Side-chain changes in a minibinder designed against sporulation protein YqfC from Halanaerobiales

Target sequence: MEGLKKQFCDIFELSPEVVLDLPLLMMVGQQKIYLENHKGIALYQADEVKIRVKSGYLIVTGQDLVIEEIQTDHLSLSGKLTGLNYEQG

Starting binder, the first parent: SHFHLNENPNMVVATSEKQLQQNIAYLKKRLKETKDPEEKRQAKAAIKHLQRVSKMLKEKGYSFEEVLIIVVVADVFPSQ

Structure prediction before any mutation:
């Protein structure tokens, strides 16, 4: 159990006592999204990915959208990104 | 090549290092002034996110010309 907790903290260089629960999104070159603190995937299509977060949904639109990695507290998404919207849930 | 961000008050958006630091300064002001415990908690978390991202971008050599940063906050922050 200790190894899994350390692994998550080491990925993001966080100490265990600093728990960041707000969604953090970084988009690189309109081709890649890194998202921390998601609550899972609500919709996964090649042209639209809807991601649950604490207070709503992040909606990514584009072409050839692929979830490259998904873990408990972060994910990455690639493709030709055309839009981003947040809907309060 | 045409990307659309549908901005709203729940998004703390940074498209430059200057804007990232302006957001940190604003959040620090809210942290000092707010009487709402949840706004205080979210301001602390958002500041930590932005500070960590700023450090990572410098260490990895990314420029804001290729990066967009968004922190999502709840409806606890007053309008500017």
């Amino acid at each position: 159990m200790e190894g899994l907790k350390k692994q998550f903290c080491d990925i993001f260089e966080l100490s265990p006592e600093v728990v960041l629960d707000l969604p953090l999104l970084m988009m690189v070159g309109q081709q890649k999204i890194y998202l921390e603190n998601h609550k899972g995937i609500a919709l996964y299509q090649a042209d639209e990915v809807k991601i649950r977060v604490k207070s709503g949904y992040l909606i990514v639109t584009g072409q050839d959208l692929v979830i490259e990695e998904i873990q408990t507290d972060h994910l990455s998404l690639s493709g030709k990104l055309t839009g981003l919207n947040y809907e309060q849930g | 090549s045409h990307f659309h961000l549908n901005e709203n008050p729940n998004m703390v958006v940074a498209t430059s290092e200057k804007q990232l630091q302006q957001n940190i300064a604003y959040l620090k002001k809210r942290l000092k002034e707010t009487k709402d415990p949840e706004e205080k908690r979210q301001a602390k978390a958002a500041i930590k996110h932005l500070q960590r991202v700023s450090k990572m971008l410098k260490e990895k050599g990314y420029s804001f010309e290729e990066v967009l940063i968004i922190v999502v906050v709840a409806d606890v922050f007053p309008s500017q």

All structures and effects described here came from computation, and none was measured by experiment.

In the A45T+R52H+E66T variant, predicted recognition of the target was much poorer. In the binder's second helix, T45 still touched target L22, but H52 exchanged arginine's salt bridge with target E36 for contacts with target D10, E13 and L14. In a binder loop, T66 lost the backbone hydrogen bond to target G29. The two losses may have acted together.

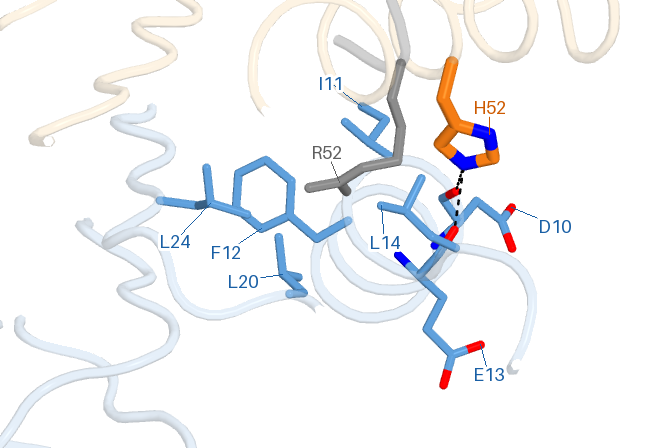
R52H near target D10, E13 and L14, with the old side chain gray, the new one orange and target residues blue. Each close-up shows one of several predicted models, with close polar atoms joined by dashes; the text follows the consensus of the predictions, so the two can differ.

For predicted binding to the target, N10Q+E66D+I70V was neutral, and the parent was retained. Loop residue Q10 still met target Y86, while D66 and strand residue V70 kept their backbone bonds to target G29 and L25. Such bonds can survive conservative side-chain changes. Binder R52 left target E36 for I11 and L20, suggesting that its salt bridge was replaceable.

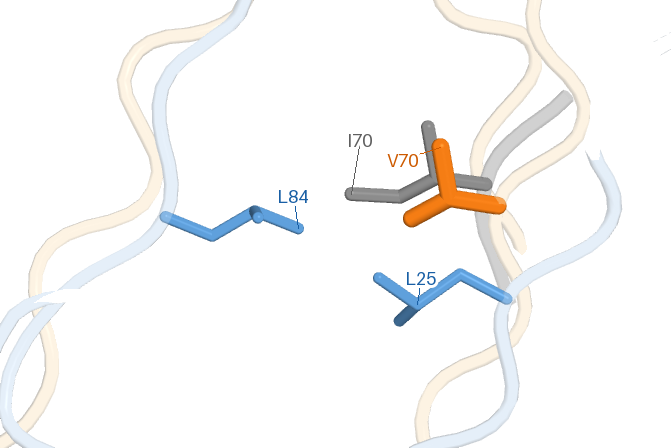
I70V beside target L25 and L84.

Once Q42D+L57K was introduced, the modelled interaction weakened greatly. In the second helix, D42 formed a salt bridge with target K54 but placed a negative charge near target D21. K57 made no stable target contact, where leucine had grazed M26. The binder shifted, and its R41 lost a salt bridge to target D21. Charge repulsion may have contributed.

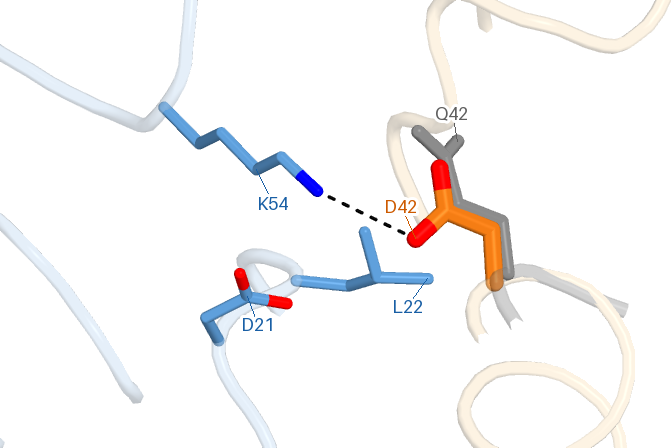
Q42D with target D21, L22 and K54.

N10L+M11Q+E66F was predicted to be strongly affinity-reducing. L10 moved from target Y86 to L84, and Q11, in the first strand, lost methionine's contact with target Y86. F66 kept its bond to target G29 and reached M1. The binder shifted, its helix giving up contacts with target L20 and L22, so the new nonpolar contacts apparently did not compensate.

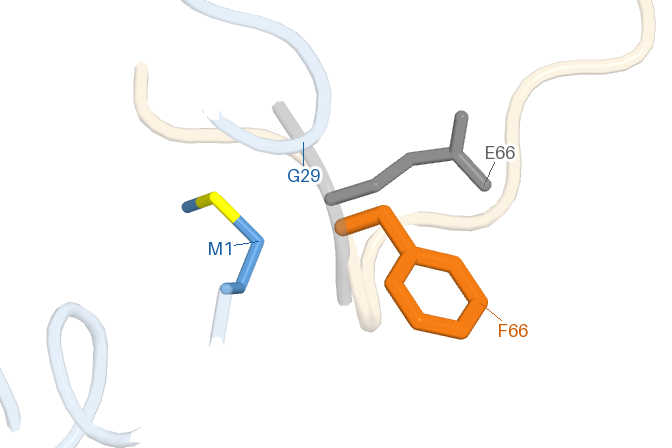
E66F with target M1 and G29, the old binder overlaid on the new pose.

In the F3H+L5I+V72W variant, predicted recognition was far poorer, and the binder could not be placed reliably. In the parent, loop residue F3 had nestled among target M27, Q30 and L81 to L84, with L5 against target L84. Strand residue V72 had fitted against target P23, L58 and Y86. Polar histidine or bulky tryptophan may have suited these largely nonpolar sites poorly.

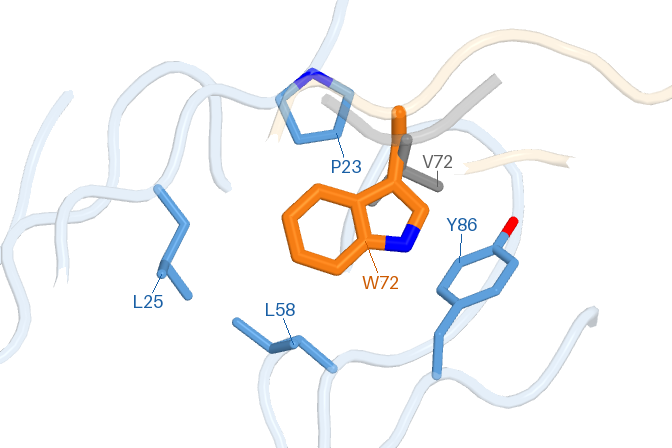
V72W with target P23, L25, L58 and Y86.

H4F+E38M was computed to be neutral for binding and was not carried forward. Loop residue F4 preserved histidine's backbone bonds to target T82 and L84, while helix residue M38 gave up only a marginal contact with target K54. Neither original side chain seemed to contribute much.

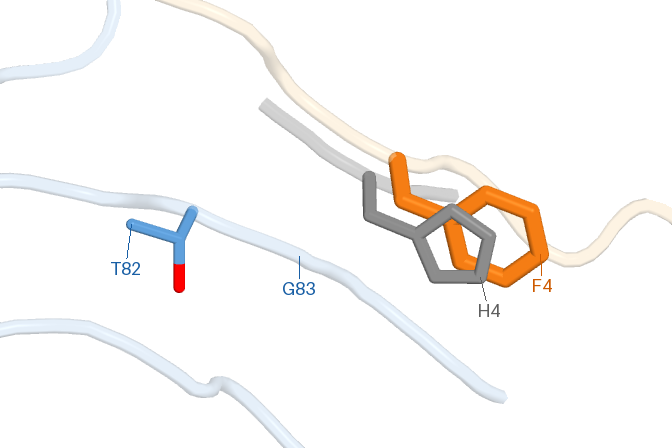
H4F beside target T82 and G83.

With R41Y+K48V+R52L in the second helix, the predicted interaction weakened. Y41 lay against target V18, V48 added target F8 to its contact with L20, and L52 met target L4 and F8. The salt bridges to target D21 and E36 were both gone, and added nonpolar contact apparently fell short of replacing the arginines.

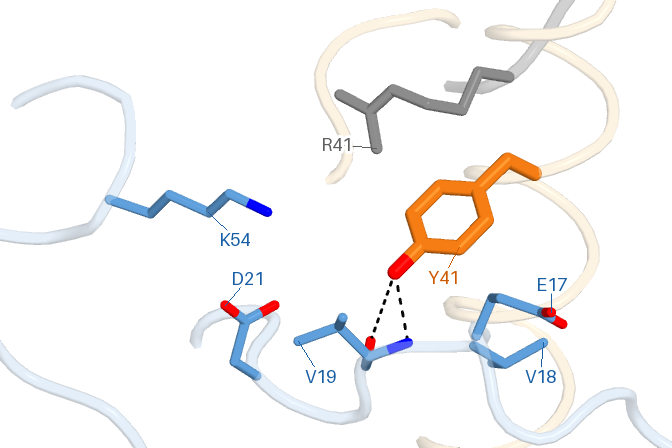
R41Y with target E17, V18, V19, D21 and K54.

Q42R+L68N+I70K was predicted to be affinity-enhancing and became the parent. R42 touched target L22, as glutamine had, but the binder's strand pairing slid by two residues. N68 took over the backbone bond to target G29 from E66, and K70 took over the bond and side-chain contact with target M27 from position 68. Lysine's long hydrocarbon stem can cover a methionine while leaving its charge in water. The new alignment may explain the gain, though no single change could be credited.

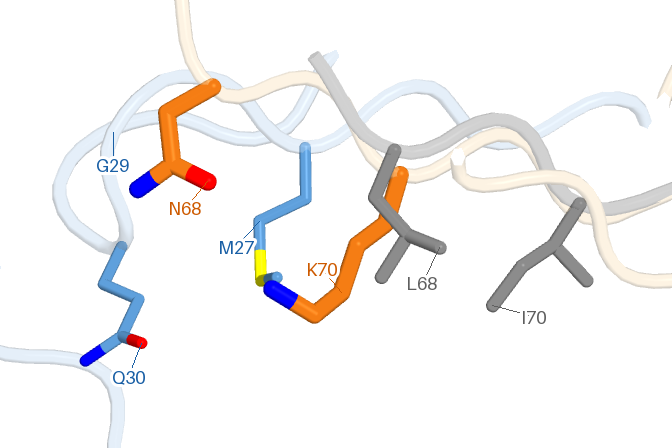
L68N and I70K with target M27, G29 and Q30, the old binder overlaid on the new pose.

In the R52Q+Y62N+V76Y variant, modelled recognition was much poorer than in this new parent. R52 had contacted target L14, S15, E17 and E36, whereas the shorter, uncharged Q52 met only I11. Loop residue N62 lost tyrosine's hydrogen bonds to target Q7 and D10 and its contact with I11. Y76, like valine, only grazed target L22. Lost reach at 52 and 62 was a plausible cause.

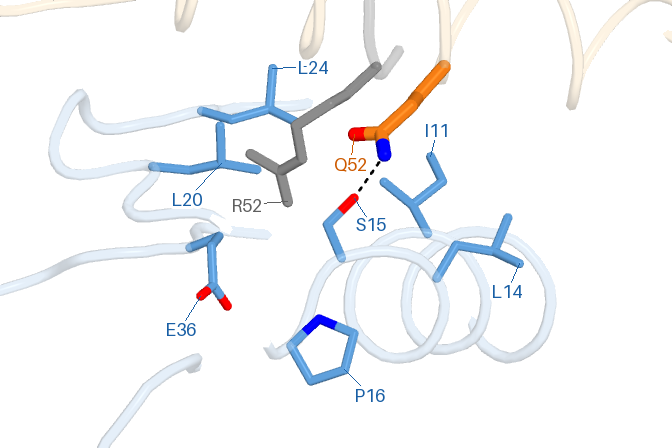
R52Q with target I11, L14, S15, L20 and E36.

For predicted binding, R42M+K70I was highly detrimental. M42 only brushed target L22, and I70 lost lysine's backbone bond and side-chain contact with target M27 as the binder shifted. Isoleucine had served at 70 in the starting design, so its suitability probably depended on the surrounding sequence and strand alignment.

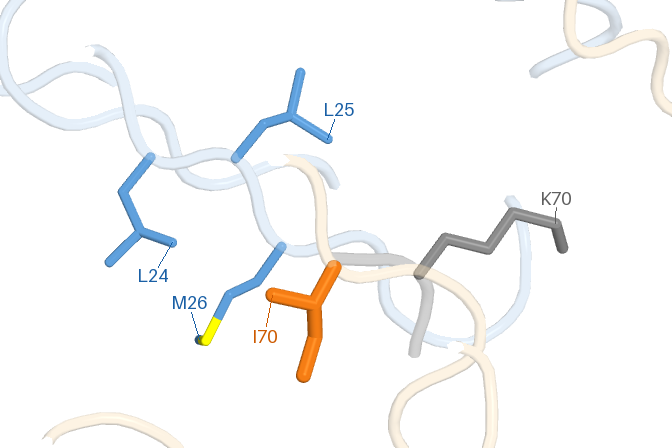
K70I with target L24, L25 and M26, the old binder overlaid on the new pose.

Once S1R+V53Q was introduced, the computed interaction weakened sharply, leaving no dependable model of the complex. Terminal S1 had scarcely reached target Q30, but helix residue V53 had rested against target L24 and M26. A polar amide on that nonpolar patch was the likelier cause.

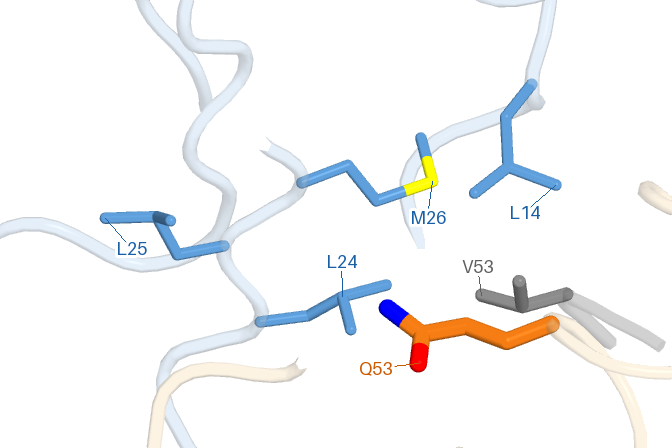
V53Q with target L14, L24, L25 and M26, the variant overlaid on the parent's pose.

R52H+M56D+A74D was predicted to be severely affinity-reducing, again with the binder's position unresolved. Besides removing R52, it put carboxylates where helix residue M56 had covered target I11, L14 and M26, and where strand residue A74 had met target P23 and Y86. Burying charges on such surfaces is generally costly.

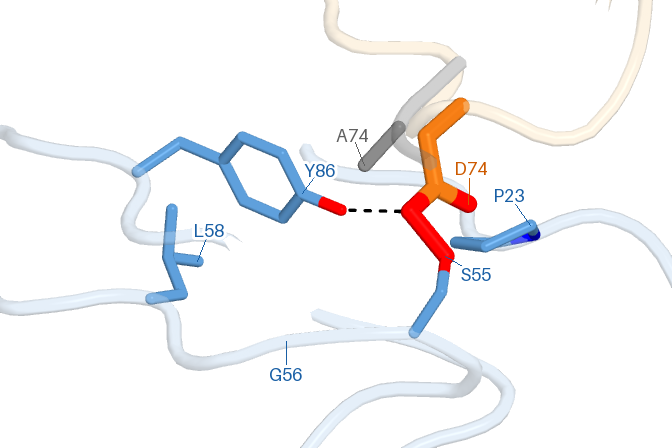
A74D with target P23, S55, G56, L58 and Y86.

In the N8Q+V67L variant, predicted recognition was better, and it became the parent. Both changes lay in loops. Q8 kept asparagine's contact with target Y86, while L67 traded valine's contact with target I11 for a backbone bond to G29. Binder I69 also regained target M26. A better-seated strand may have helped, although several contacts elsewhere were lost.

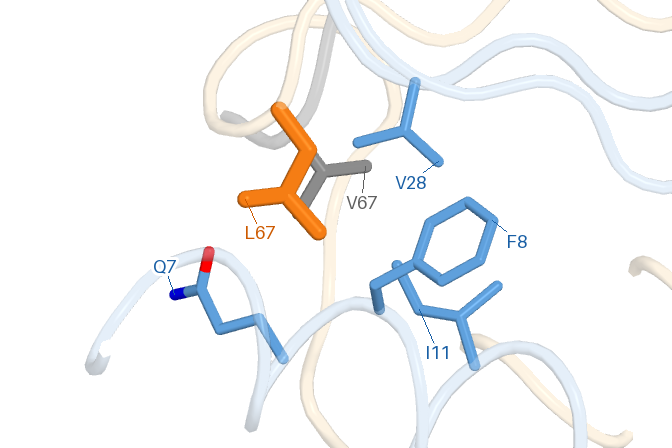
V67L with target Q7, F8, I11 and V28.

For binding, N10D+D75F was predicted to be detrimental. Position 10 remained at the fringe of target Y86. Loop residue F75 touched target P23, V53, S55 and Y86, but could not reproduce aspartate's hydrogen bonds to Y86 and the S55 backbone. Binder S79 also lost its bond to target Q88. This site appeared to favor a hydrogen-bond acceptor over added bulk.

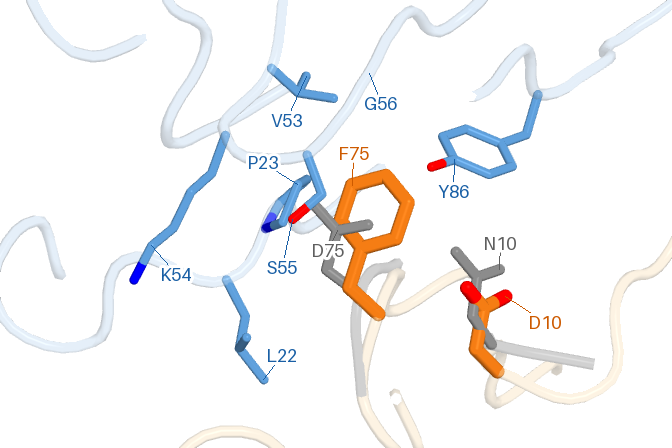
D75F and N10D, with target P23, V53, S55 and Y86 among the residues drawn.

After F3L+V73I+S79L was introduced, the modelled interaction persisted essentially unaltered, and the parent was kept. L3 retained phenylalanine's contacts except target L84, and strand residue I73 stayed against target L22. Near the binder's end, L79 replaced a hydrogen bond to target Q88 with simple contact. An aromatic ring thus seemed unnecessary at position 3.

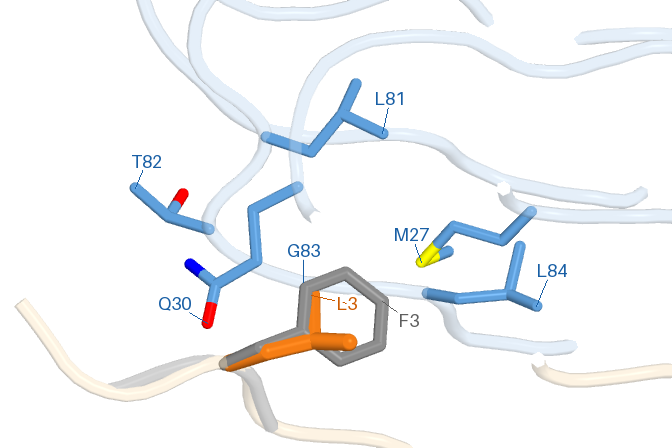
F3L with target M27, Q30 and L81 to L84.

I69W+V72Q+D75L was predicted to be strongly affinity-reducing, and the binder adopted a different pose. W69 moved from target M26 to V28, and Q72 bonded to the backbone of target M27 instead of L25. L75 met target L22, abandoning the hydrogen bonds to S55 and Y86. Disturbed strand pairing and the missing aspartate may both have mattered.

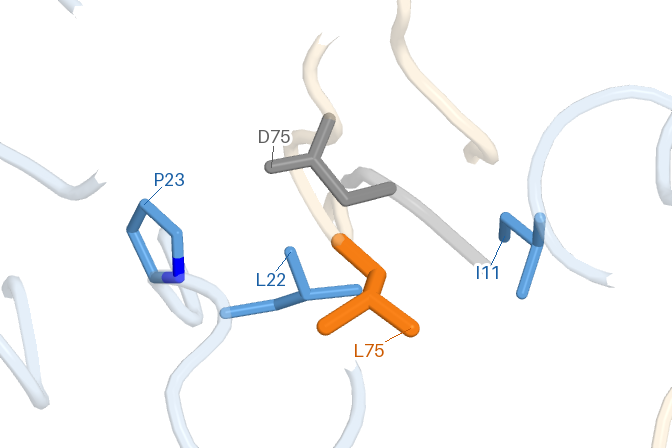
D75L with target I11, L22 and P23, the old binder overlaid on the new pose.

The best design carried N8Q+Q42R+V67L+L68N+I70K. It was predicted to bind far better than the starting binder, with a confidently modelled interface.

Final sequence: SHFHLNEQPNMVVATSEKQLQQNIAYLKKRLKETKDPEEKRRAKAAIKHLQRVSKMLKEKGYSFEELNIKVVVADVFPSQ

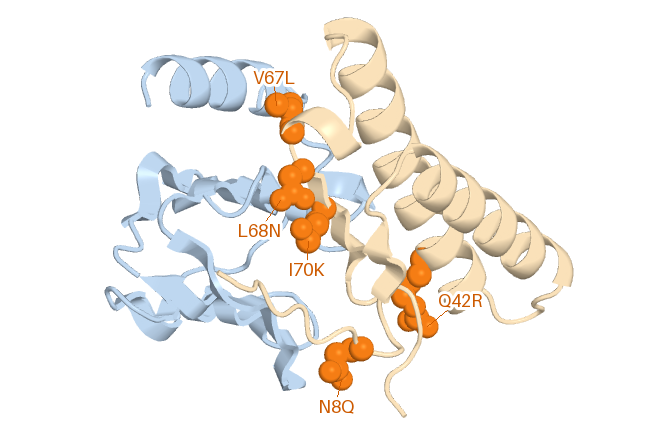
The final complex, with the target pale blue, the binder pale orange and side chains that differ from the start as orange spheres.

Overall, the predictions favored a binder that paired its backbone with two stretches of the target. Binder H4 and N6 bonded to target T82 and L84, while binder residues 67 to 74 ran along target G29, M27, L25 and P23, with N68 and K70 in the preferred alignment. Nonpolar side chains suited the neighboring surfaces: phenylalanine or leucine at binder position 3, V53 against target L24, M56 against target I11, L14 and M26, and modestly sized residues at 69, 72 and 74.

Around these, the predictions favored binder R41 opposite target D21, the long R52 reaching target S15 and E36, Y62 beside target D10 and I11, and D75 bonding to target S55 and Y86. They disfavored acid near target D21, polar or charged groups on the nonpolar patches, tryptophan in the pairing strand, and trading polar anchors for hydrophobic bulk. Because every variant combined changes, these preferences for individual positions remained inferences.